# Tuning a nanobody against bacterial BolA

The starting design is a nanobody, a single antibody domain, modelled against the bacterial protein BolA.

Target sequence: MSRLMNRKQRIETALQKNLALAHLEVDDESSGHQVPQGSESHFKVVAVSNDFENKTKVARHRLINDFLKDEFKMGLHALSLHLYTNEEWQMQKAKGAPKTPDCQRMKK

Starting nanobody: QVQLVESGGGLVQAGGSLRLSCAASRSLSRYSTVGWYRQAPGKQRELVADIYSLGLTIYADSVKGRFTIARDNAKNTAYLQMNSLKPEDTAVYYCNAYRLGSGTENLWGQGTQVTVSS

Folding the sequences together gives this model.
């Protein structure tokens, strides 16, 4: 018999079906809120896809919320969304300047 | 925490090949990218190749068509196959694993020297 998917797995499946993803991370953050155990109510999503090109932050959020509308009907309460194009992700890495490996302090 | 160790560097004649390996002490599957950077004398460190967790690859224009990146999550290892090497590929090559999601992690190896003689 097939196993029932939890909300994390359903979110992952829905996003992978609707987006050409380079990266996806879905975290259940419900334990950090005052909700019953097992609520599966608060999630964080990090997604990297060029399907976000030419979309504002608001438009990207609306797109994700639309893909997940059935989950909101079934108890998803909040999403924290971190949505990047492939180029934006590379620029974020570059702006943060990769930390130099611990190659001893440079005193001068 | 996760440690990255590069190997496979050395001296090679122009036109030759090397394969770099980056061994991780734990799983790389949580990192959004694993990649290779290089730093030549007098230059800033530059991205050579990245591979995303879902398989998309990105290459610097200067190495496209000559270098191939792969990751083997079962072995916690990333590879850089470097073909048709040129003297301008001479640099220290660093493995990098980067994750921003549930907390920023930006891990670097100690580097391995690649020297391409003409």
């Amino acid at each position: 018999m097939s196993r029932l998917m939890n909300r994390k797995q359903r979110i992952e499946t829905a996003l992978q079906k609707n987006l050409a993803l380079a990266h996806l991370e879905v975290d259940d953050e419900s334990s950090g809120h005052q909700v019953p155990q097992g609520s599966e109510s608060h999630f964080k999503v990090v997604a990297v896809s060029n399907d976000f090109e030419n979309k504002t932050k608001v438009a990207r959020h609306r797109l994700i919320n639309d893909f997940l509308k059935d989950e909101f009907k079934m108890g998803l309460h909040a999403l924290s969304l971190h949505l990047y194009t492939n180029e934006e992700w590379q620029m974020q890495k570059a702006k943060g300047a990769p930390k130099t490996p611990d190659c001893q302090r440079m005193k001068k | 925490q996760v440690q990255l160790v590069e190997s496979g560097g050395g001296l090679v004649q122009a036109g030759g090949s090397l394969r770099l390996s980056c061994a991780a002490s734990r799983s790389l599957s949580r990192y959004s990218t694993v990649g290779w950077y290089r730093q030549a004398p007098g230059k800033q460190r530059e991205l050579v190749a990245d591979i995303y967790s879902l398989g998309l690859t990105i290459y610097a224009d200067s190495v496209k068509g000559r270098f191939t990146i792969a990751r083997d999550n079962a072995k916690n290892t990333a590879y850089l196959q470097m073909n048709s090497l040129k003297p301008e590929d001479t640099a220290v090559y660093y493995c990098n694993a980067y994750r921003l999601g549930s907390g920023t992690e930006n891990l670097w190896g100690q580097g391995t020297q690649v020297t391409v003689s003409s």

Residues are numbered sequentially along each chain, without an antibody numbering scheme. All structures and changes in binding described here are computed, and none has been checked by experiment.

The nanobody sits across a target helix and the strands beside it. Its CDR1 and CDR3 loops gather around the helix's Trp89, while its Thr33, Tyr37 and Asp50 make polar contacts with the target's Lys93. CDR2 stretches from the helix to the target's Leu21, Ala22 and His23, and CDR3 also reaches Glu25, Asp27 and Lys44 on the strands.

Each design changes one nanobody residue and is compared with the reference, the best design so far.

## L100V

What does a shorter branched side chain do in CDR3?

Prediction: L100V is a poorer predicted binder. The nanobody's Leu100 rests against the target's Tyr84 and Trp89, whereas the valine design yields no reliable complex. Valine may be too short to reach both rings.

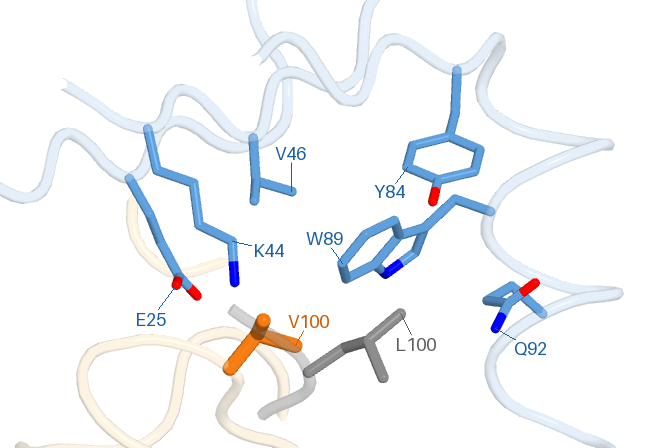
L100V near the target's Val46, Tyr84 and Trp89, with the old side chain gray, the new one orange and target residues blue. The close-ups each come from a single predicted structure, whose polar contacts are dashed; the text follows the consensus of the predictions, so the two can differ.

## I58L

Does moving a side-chain branch matter in CDR2?

Prediction: With I58L, predicted binding is essentially unchanged. Both residues lie against the target's Gln90, so the exact hydrocarbon shape seems to matter little. Ile58 stays.

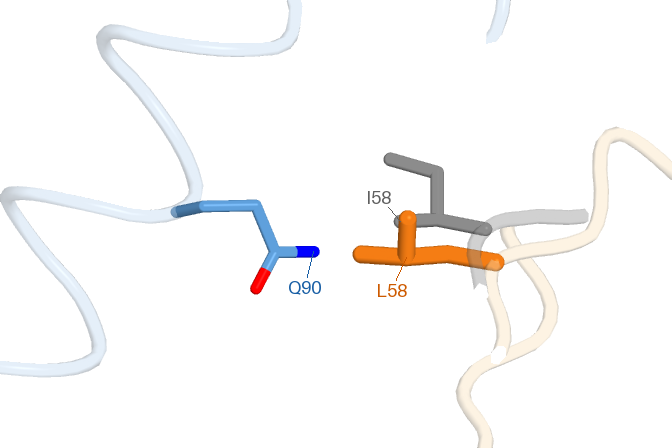
I58L beside the target's Gln90.

## D50H

How does histidine compare with aspartate in CDR2?

Prediction: D50H is a predicted loss. The nanobody's Asp50 hydrogen-bonds to the target's Gln90 and forms a salt bridge with Lys93. The histidine design cannot be placed with confidence, plausibly because it lacks the negative charge that complements the lysine.

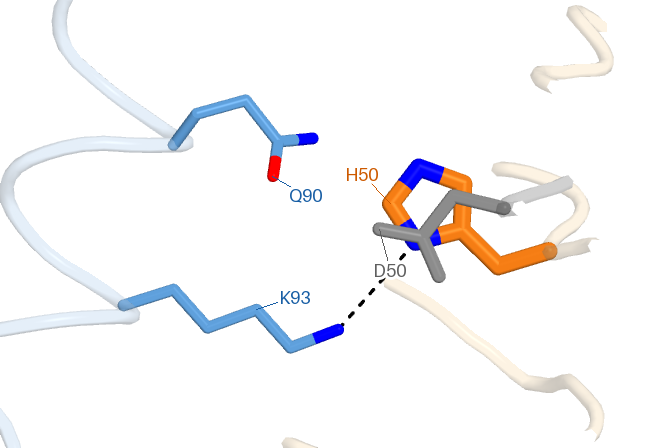
D50H with the target's Gln90 and Lys93.

## D50S

What about serine at the same position?

Prediction: D50S also reduces predicted binding. Its pose is uncertain too. Serine is small and can hydrogen-bond, but cannot replace the salt bridge to the target's Lys93. With a larger and a smaller residue both faring worse, charge is the likely common factor.

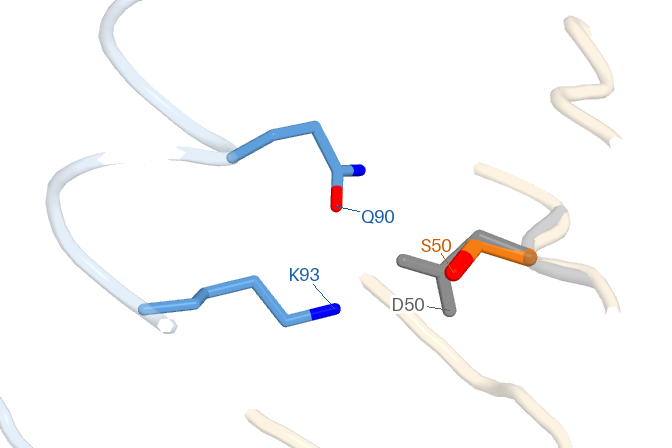
D50S laid onto the reference pose, beside the target's Gln90 and Lys93.

## S102G

What follows from removing a CDR3 side chain?

Prediction: S102G leaves predicted binding about level. The serine's hydrogen bond to the target's Asp27 disappears, and glycine only grazes Lys44. Elsewhere, the nanobody's Tyr37 gains packing against Lys93. The lost bond appears dispensable, but the change is not kept.

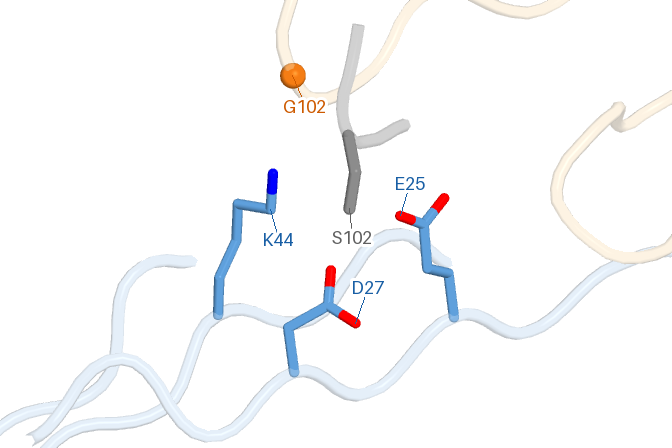
S102G near the target's Glu25, Asp27 and Lys44.

## S53L

How does leucine fare in place of a CDR2 serine?

Prediction: S53L makes a poorer predicted binder. The nanobody's Ser53 hydrogen-bonds to the target's His23. Leucine's side chain cannot do that and needs more room, either of which could explain why no dependable pose emerges.

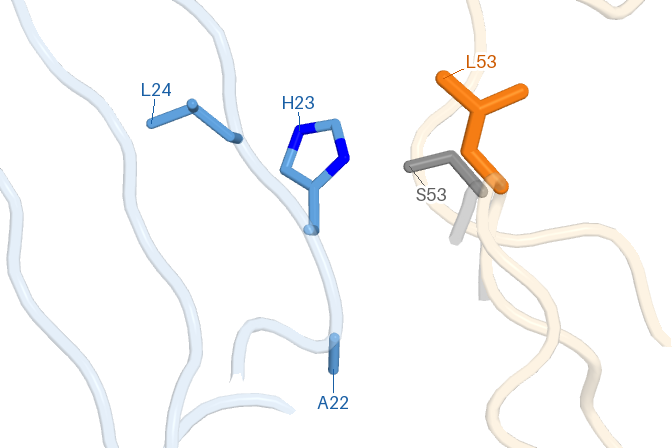
S53L laid onto the reference pose, with the target's Ala22, His23 and Leu24.

## Y98F

What happens when a CDR3 tyrosine becomes phenylalanine?

Prediction: Y98F improves predicted binding and becomes the reference. Tyrosine lies against the target's Trp89 and Lys93, and phenylalanine keeps those contacts while adding Gln92. The hydroxyl has no evident partner on the target, so removing it may let the ring settle more snugly along the helix.

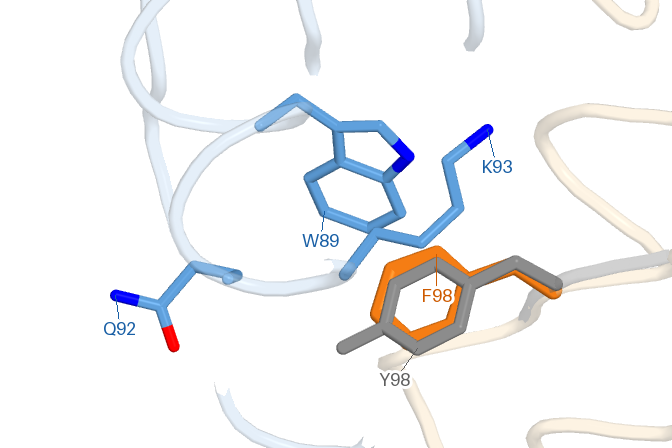
Y98F with the target's Trp89, Gln92 and Lys93.

## L100P

What does proline do at position 100?

Prediction: L100P brings a large predicted loss. Leucine's contacts with the target's Tyr84 and Trp89 give way to an unresolved binding mode. Like valine, proline has less reach, and its constraint on the backbone may also distort CDR3.

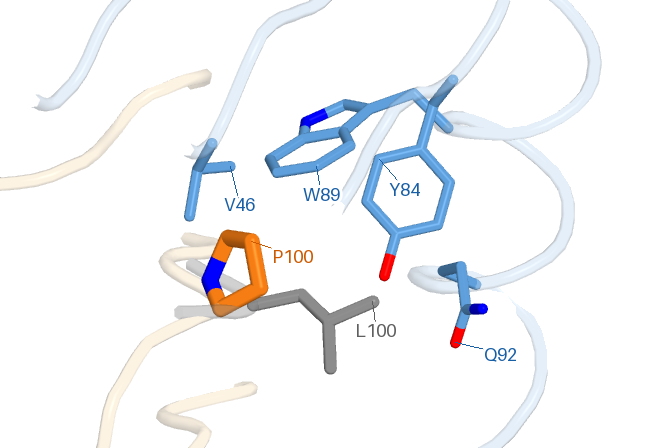
L100P near the target's Val46, Tyr84, Trp89 and Gln92.

## T33Q

How does a longer polar residue fare in CDR1?

Prediction: With T33Q, predicted binding is reduced. Threonine hydrogen-bonds to the target's Lys93, while glutamine bonds to Trp89 and Gln90 instead. The nanobody's Asn96 picks up Lys93, but its Tyr52 loses a bond to the backbone of the target's Asn86. These exchanges do not clearly explain the loss, though they show that new hydrogen bonds need not help.

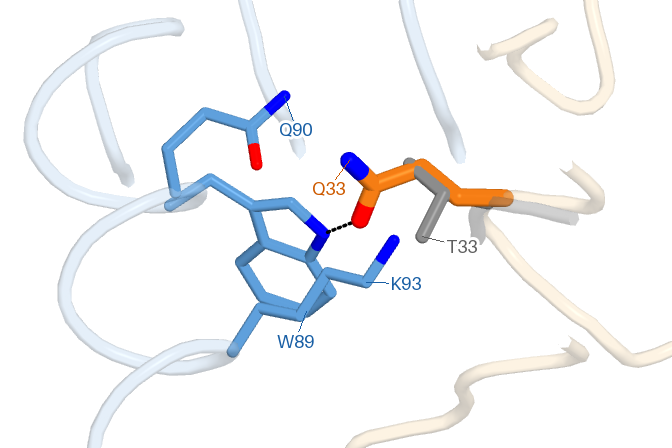
T33Q with the target's Trp89, Gln90 and Lys93.

## L54Y

What comes of an aromatic ring at position 54 in CDR2?

Prediction: L54Y is a much poorer predicted binder. The nanobody's Leu54 nestles against the target's Leu21, Ala22 and His23, and forms a backbone-to-backbone hydrogen bond with Ala22. The tyrosine design has no trustworthy pose. Its ring may be too bulky to allow such a close approach.

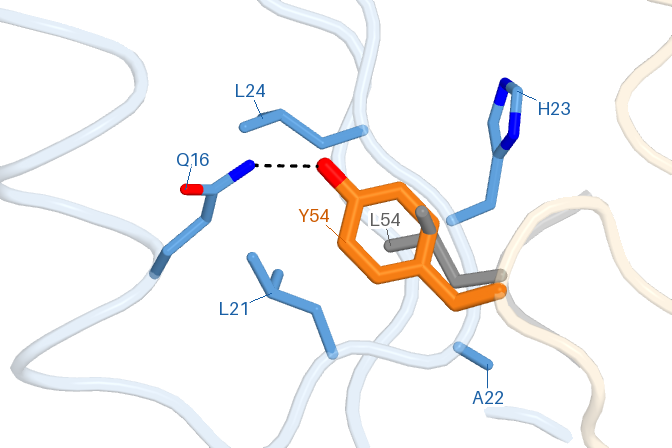
L54Y near the target's Leu21, Ala22, His23 and Leu24.

## L54P

And proline in the same place?

Prediction: L54P sharply reduces predicted binding. Again the complex is uncertain. Proline lacks an amide hydrogen and restricts the backbone, which could upset the pairing with the target's Ala22. Both replacements suggest a site that depends on leucine's shape and backbone position.

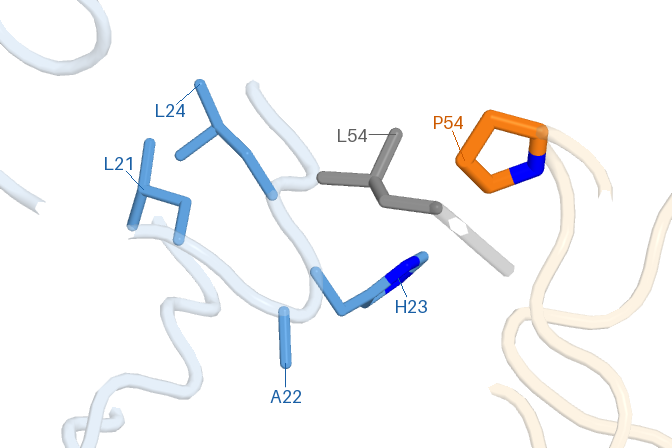
L54P near the target's Leu21, Ala22, His23 and Leu24.

## L56F

What does phenylalanine do further along CDR2?

Prediction: L56F makes no clear difference to predicted binding. The ring contacts the target's Ala22 just as leucine does. Elsewhere, the nanobody's Gly101 loses its backbone bond to the target's Lys44, and its Trp108 loses contact with Pro98. The extra bulk seems merely tolerated, and Leu56 stays.

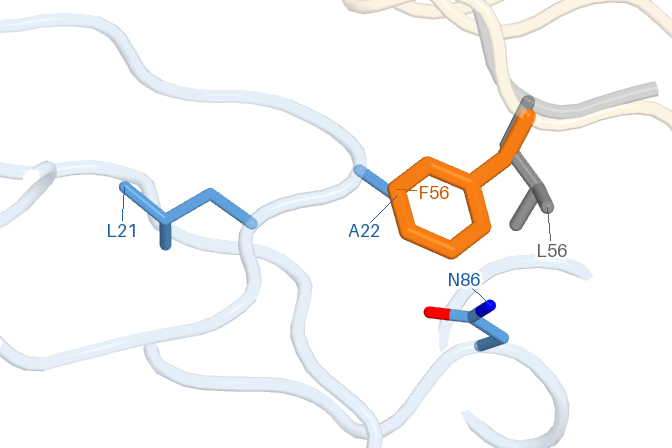
L56F near the target's Leu21, Ala22 and Asn86.

## Y31W

Does a larger ring in CDR1 matter?

Prediction: Y31W is a comparable predicted binder. Tyrosine has no consistent target contact, and tryptophan only brushes the target's His23. The nanobody's Asn96 gains a hydrogen bond to Lys93, with no evident benefit. Position 31 looks peripheral and remains tyrosine.

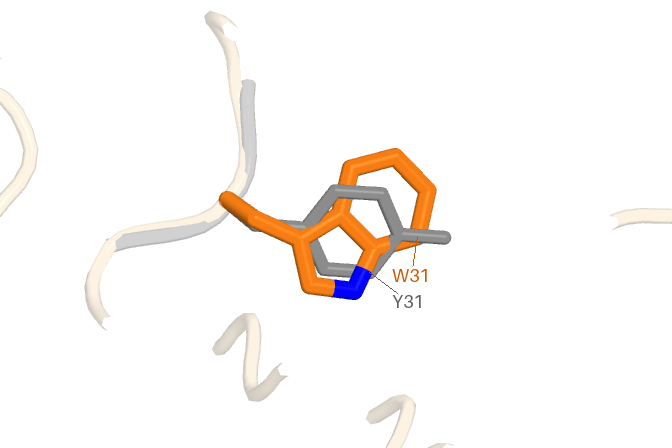
Y31W, with no target residue close enough to be drawn.

## Y59R

What does a positive charge do at the end of CDR2?

Prediction: Predicted binding holds steady with Y59R. Neither residue keeps up a contact with the target, so the charge presumably has nothing to act on. The reference is retained.

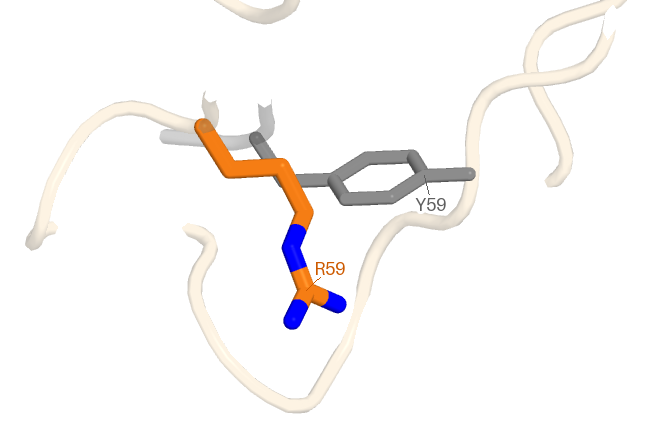
Y59R, with no target residue near enough to appear.

## S32A

What happens when a CDR1 serine loses its hydroxyl?

Prediction: S32A is a predicted gain and becomes the reference, carrying Y98F with it. Serine touches the target's His23 and Trp89 and, in the outgoing reference, hydrogen-bonds to Trp89. Alanine keeps the packing without the bond. The nanobody's Thr33 and Gly101 also lose their bonds to the target's Lys93 and Lys44, respectively.

The contacts alone do not explain the gain. One possibility is that a methyl group suits these rings better than a hydroxyl, which is costly to pull out of water.

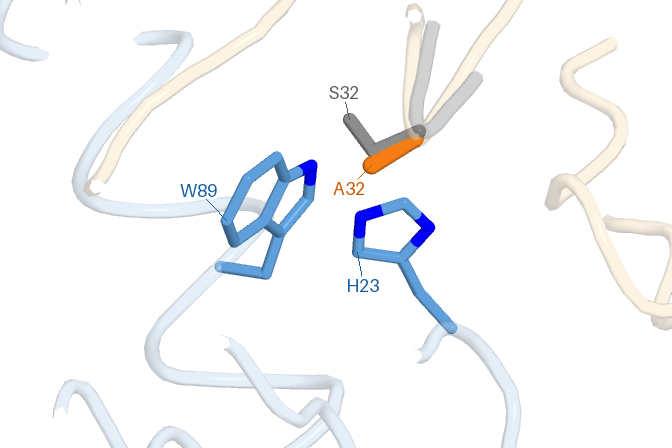
S32A with the target's His23 and Trp89.

## I58N

How does a polar amide fare at position 58?

Prediction: I58N is a far better predicted binder and becomes the reference. Isoleucine leans on the target's Gln90, whereas asparagine hydrogen-bonds to Asn86. Since leucine made little difference here, this polar stretch of helix seems to prefer a hydrogen-bonding partner to either hydrocarbon.

The wider interface shifts too. The nanobody's Arg30 gains salt bridges to the target's Glu25 and Asp27, and its Thr33 settles against Trp89. Its Arg99 lets go of Glu25, and its Tyr52 loses the bond to Asn86's backbone. The gain may therefore reflect more than the new asparagine contact.

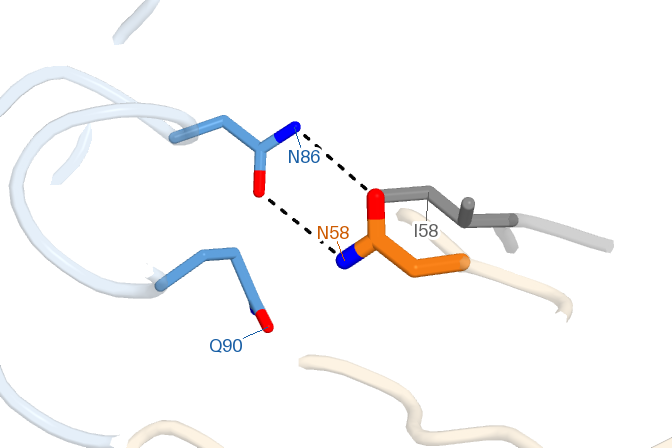
I58N with the target's Asn86 and Gln90.

## N106S

What does a smaller polar residue do late in CDR3?

Prediction: N106S leaves predicted binding much as it was. Asparagine only skims the target's Lys93, and serine has no lasting contact. The nanobody's Gln39 gains contact with the target's Pro101, while its Thr33 loses packing against Trp89. The position seems to contribute little, and Asn106 stays.

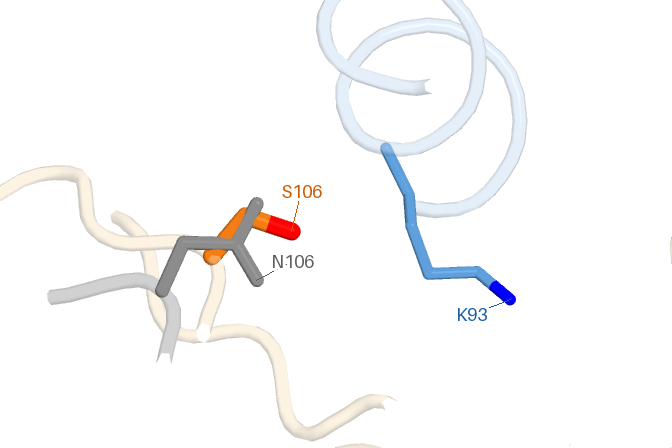
N106S near the target's Lys93.

## The final design

The best design combines Y98F, S32A and I58N. It is a far better predicted binder than the start, with a confidently modelled interface.

Final nanobody: QVQLVESGGGLVQAGGSLRLSCAASRSLSRYATVGWYRQAPGKQRELVADIYSLGLTNYADSVKGRFTIARDNAKNTAYLQMNSLKPEDTAVYYCNAFRLGSGTENLWGQGTQVTVSS

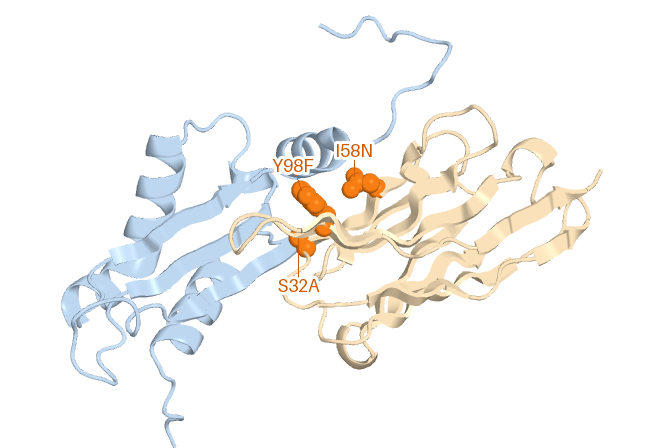
The final complex, with the target pale blue, the nanobody pale orange and the side chains changed by S32A, I58N and Y98F as orange spheres.

## What BolA wants from a binder

The predictions favor mostly nonpolar surfaces around the target's Trp89: a small alanine at nanobody position 32, phenylalanine at 98 and leucine at 100. The nanobody's Tyr52 also lies against that ring, though it is never varied.

The helix's polar residues favor matched partners, with the nanobody's Asp50 facing Gln90 and Lys93, and its Asn58 facing Asn86. Along the strand, the preference is for the nanobody's Ser53 bonding to His23 and its Leu54 fitting closely against Leu21, Ala22 and His23. Its Arg30 pairs with the target's Glu25 and Asp27 in the final model, but is not tested directly.

The changes to avoid, by these predictions, are removing the charge at nanobody position 50, shortening the leucine at 100, lengthening 33 to glutamine, placing leucine at 53, and placing tyrosine or proline at 54. Positions 31, 56, 59, 102 and 106 accept the changes tried without a predicted gain.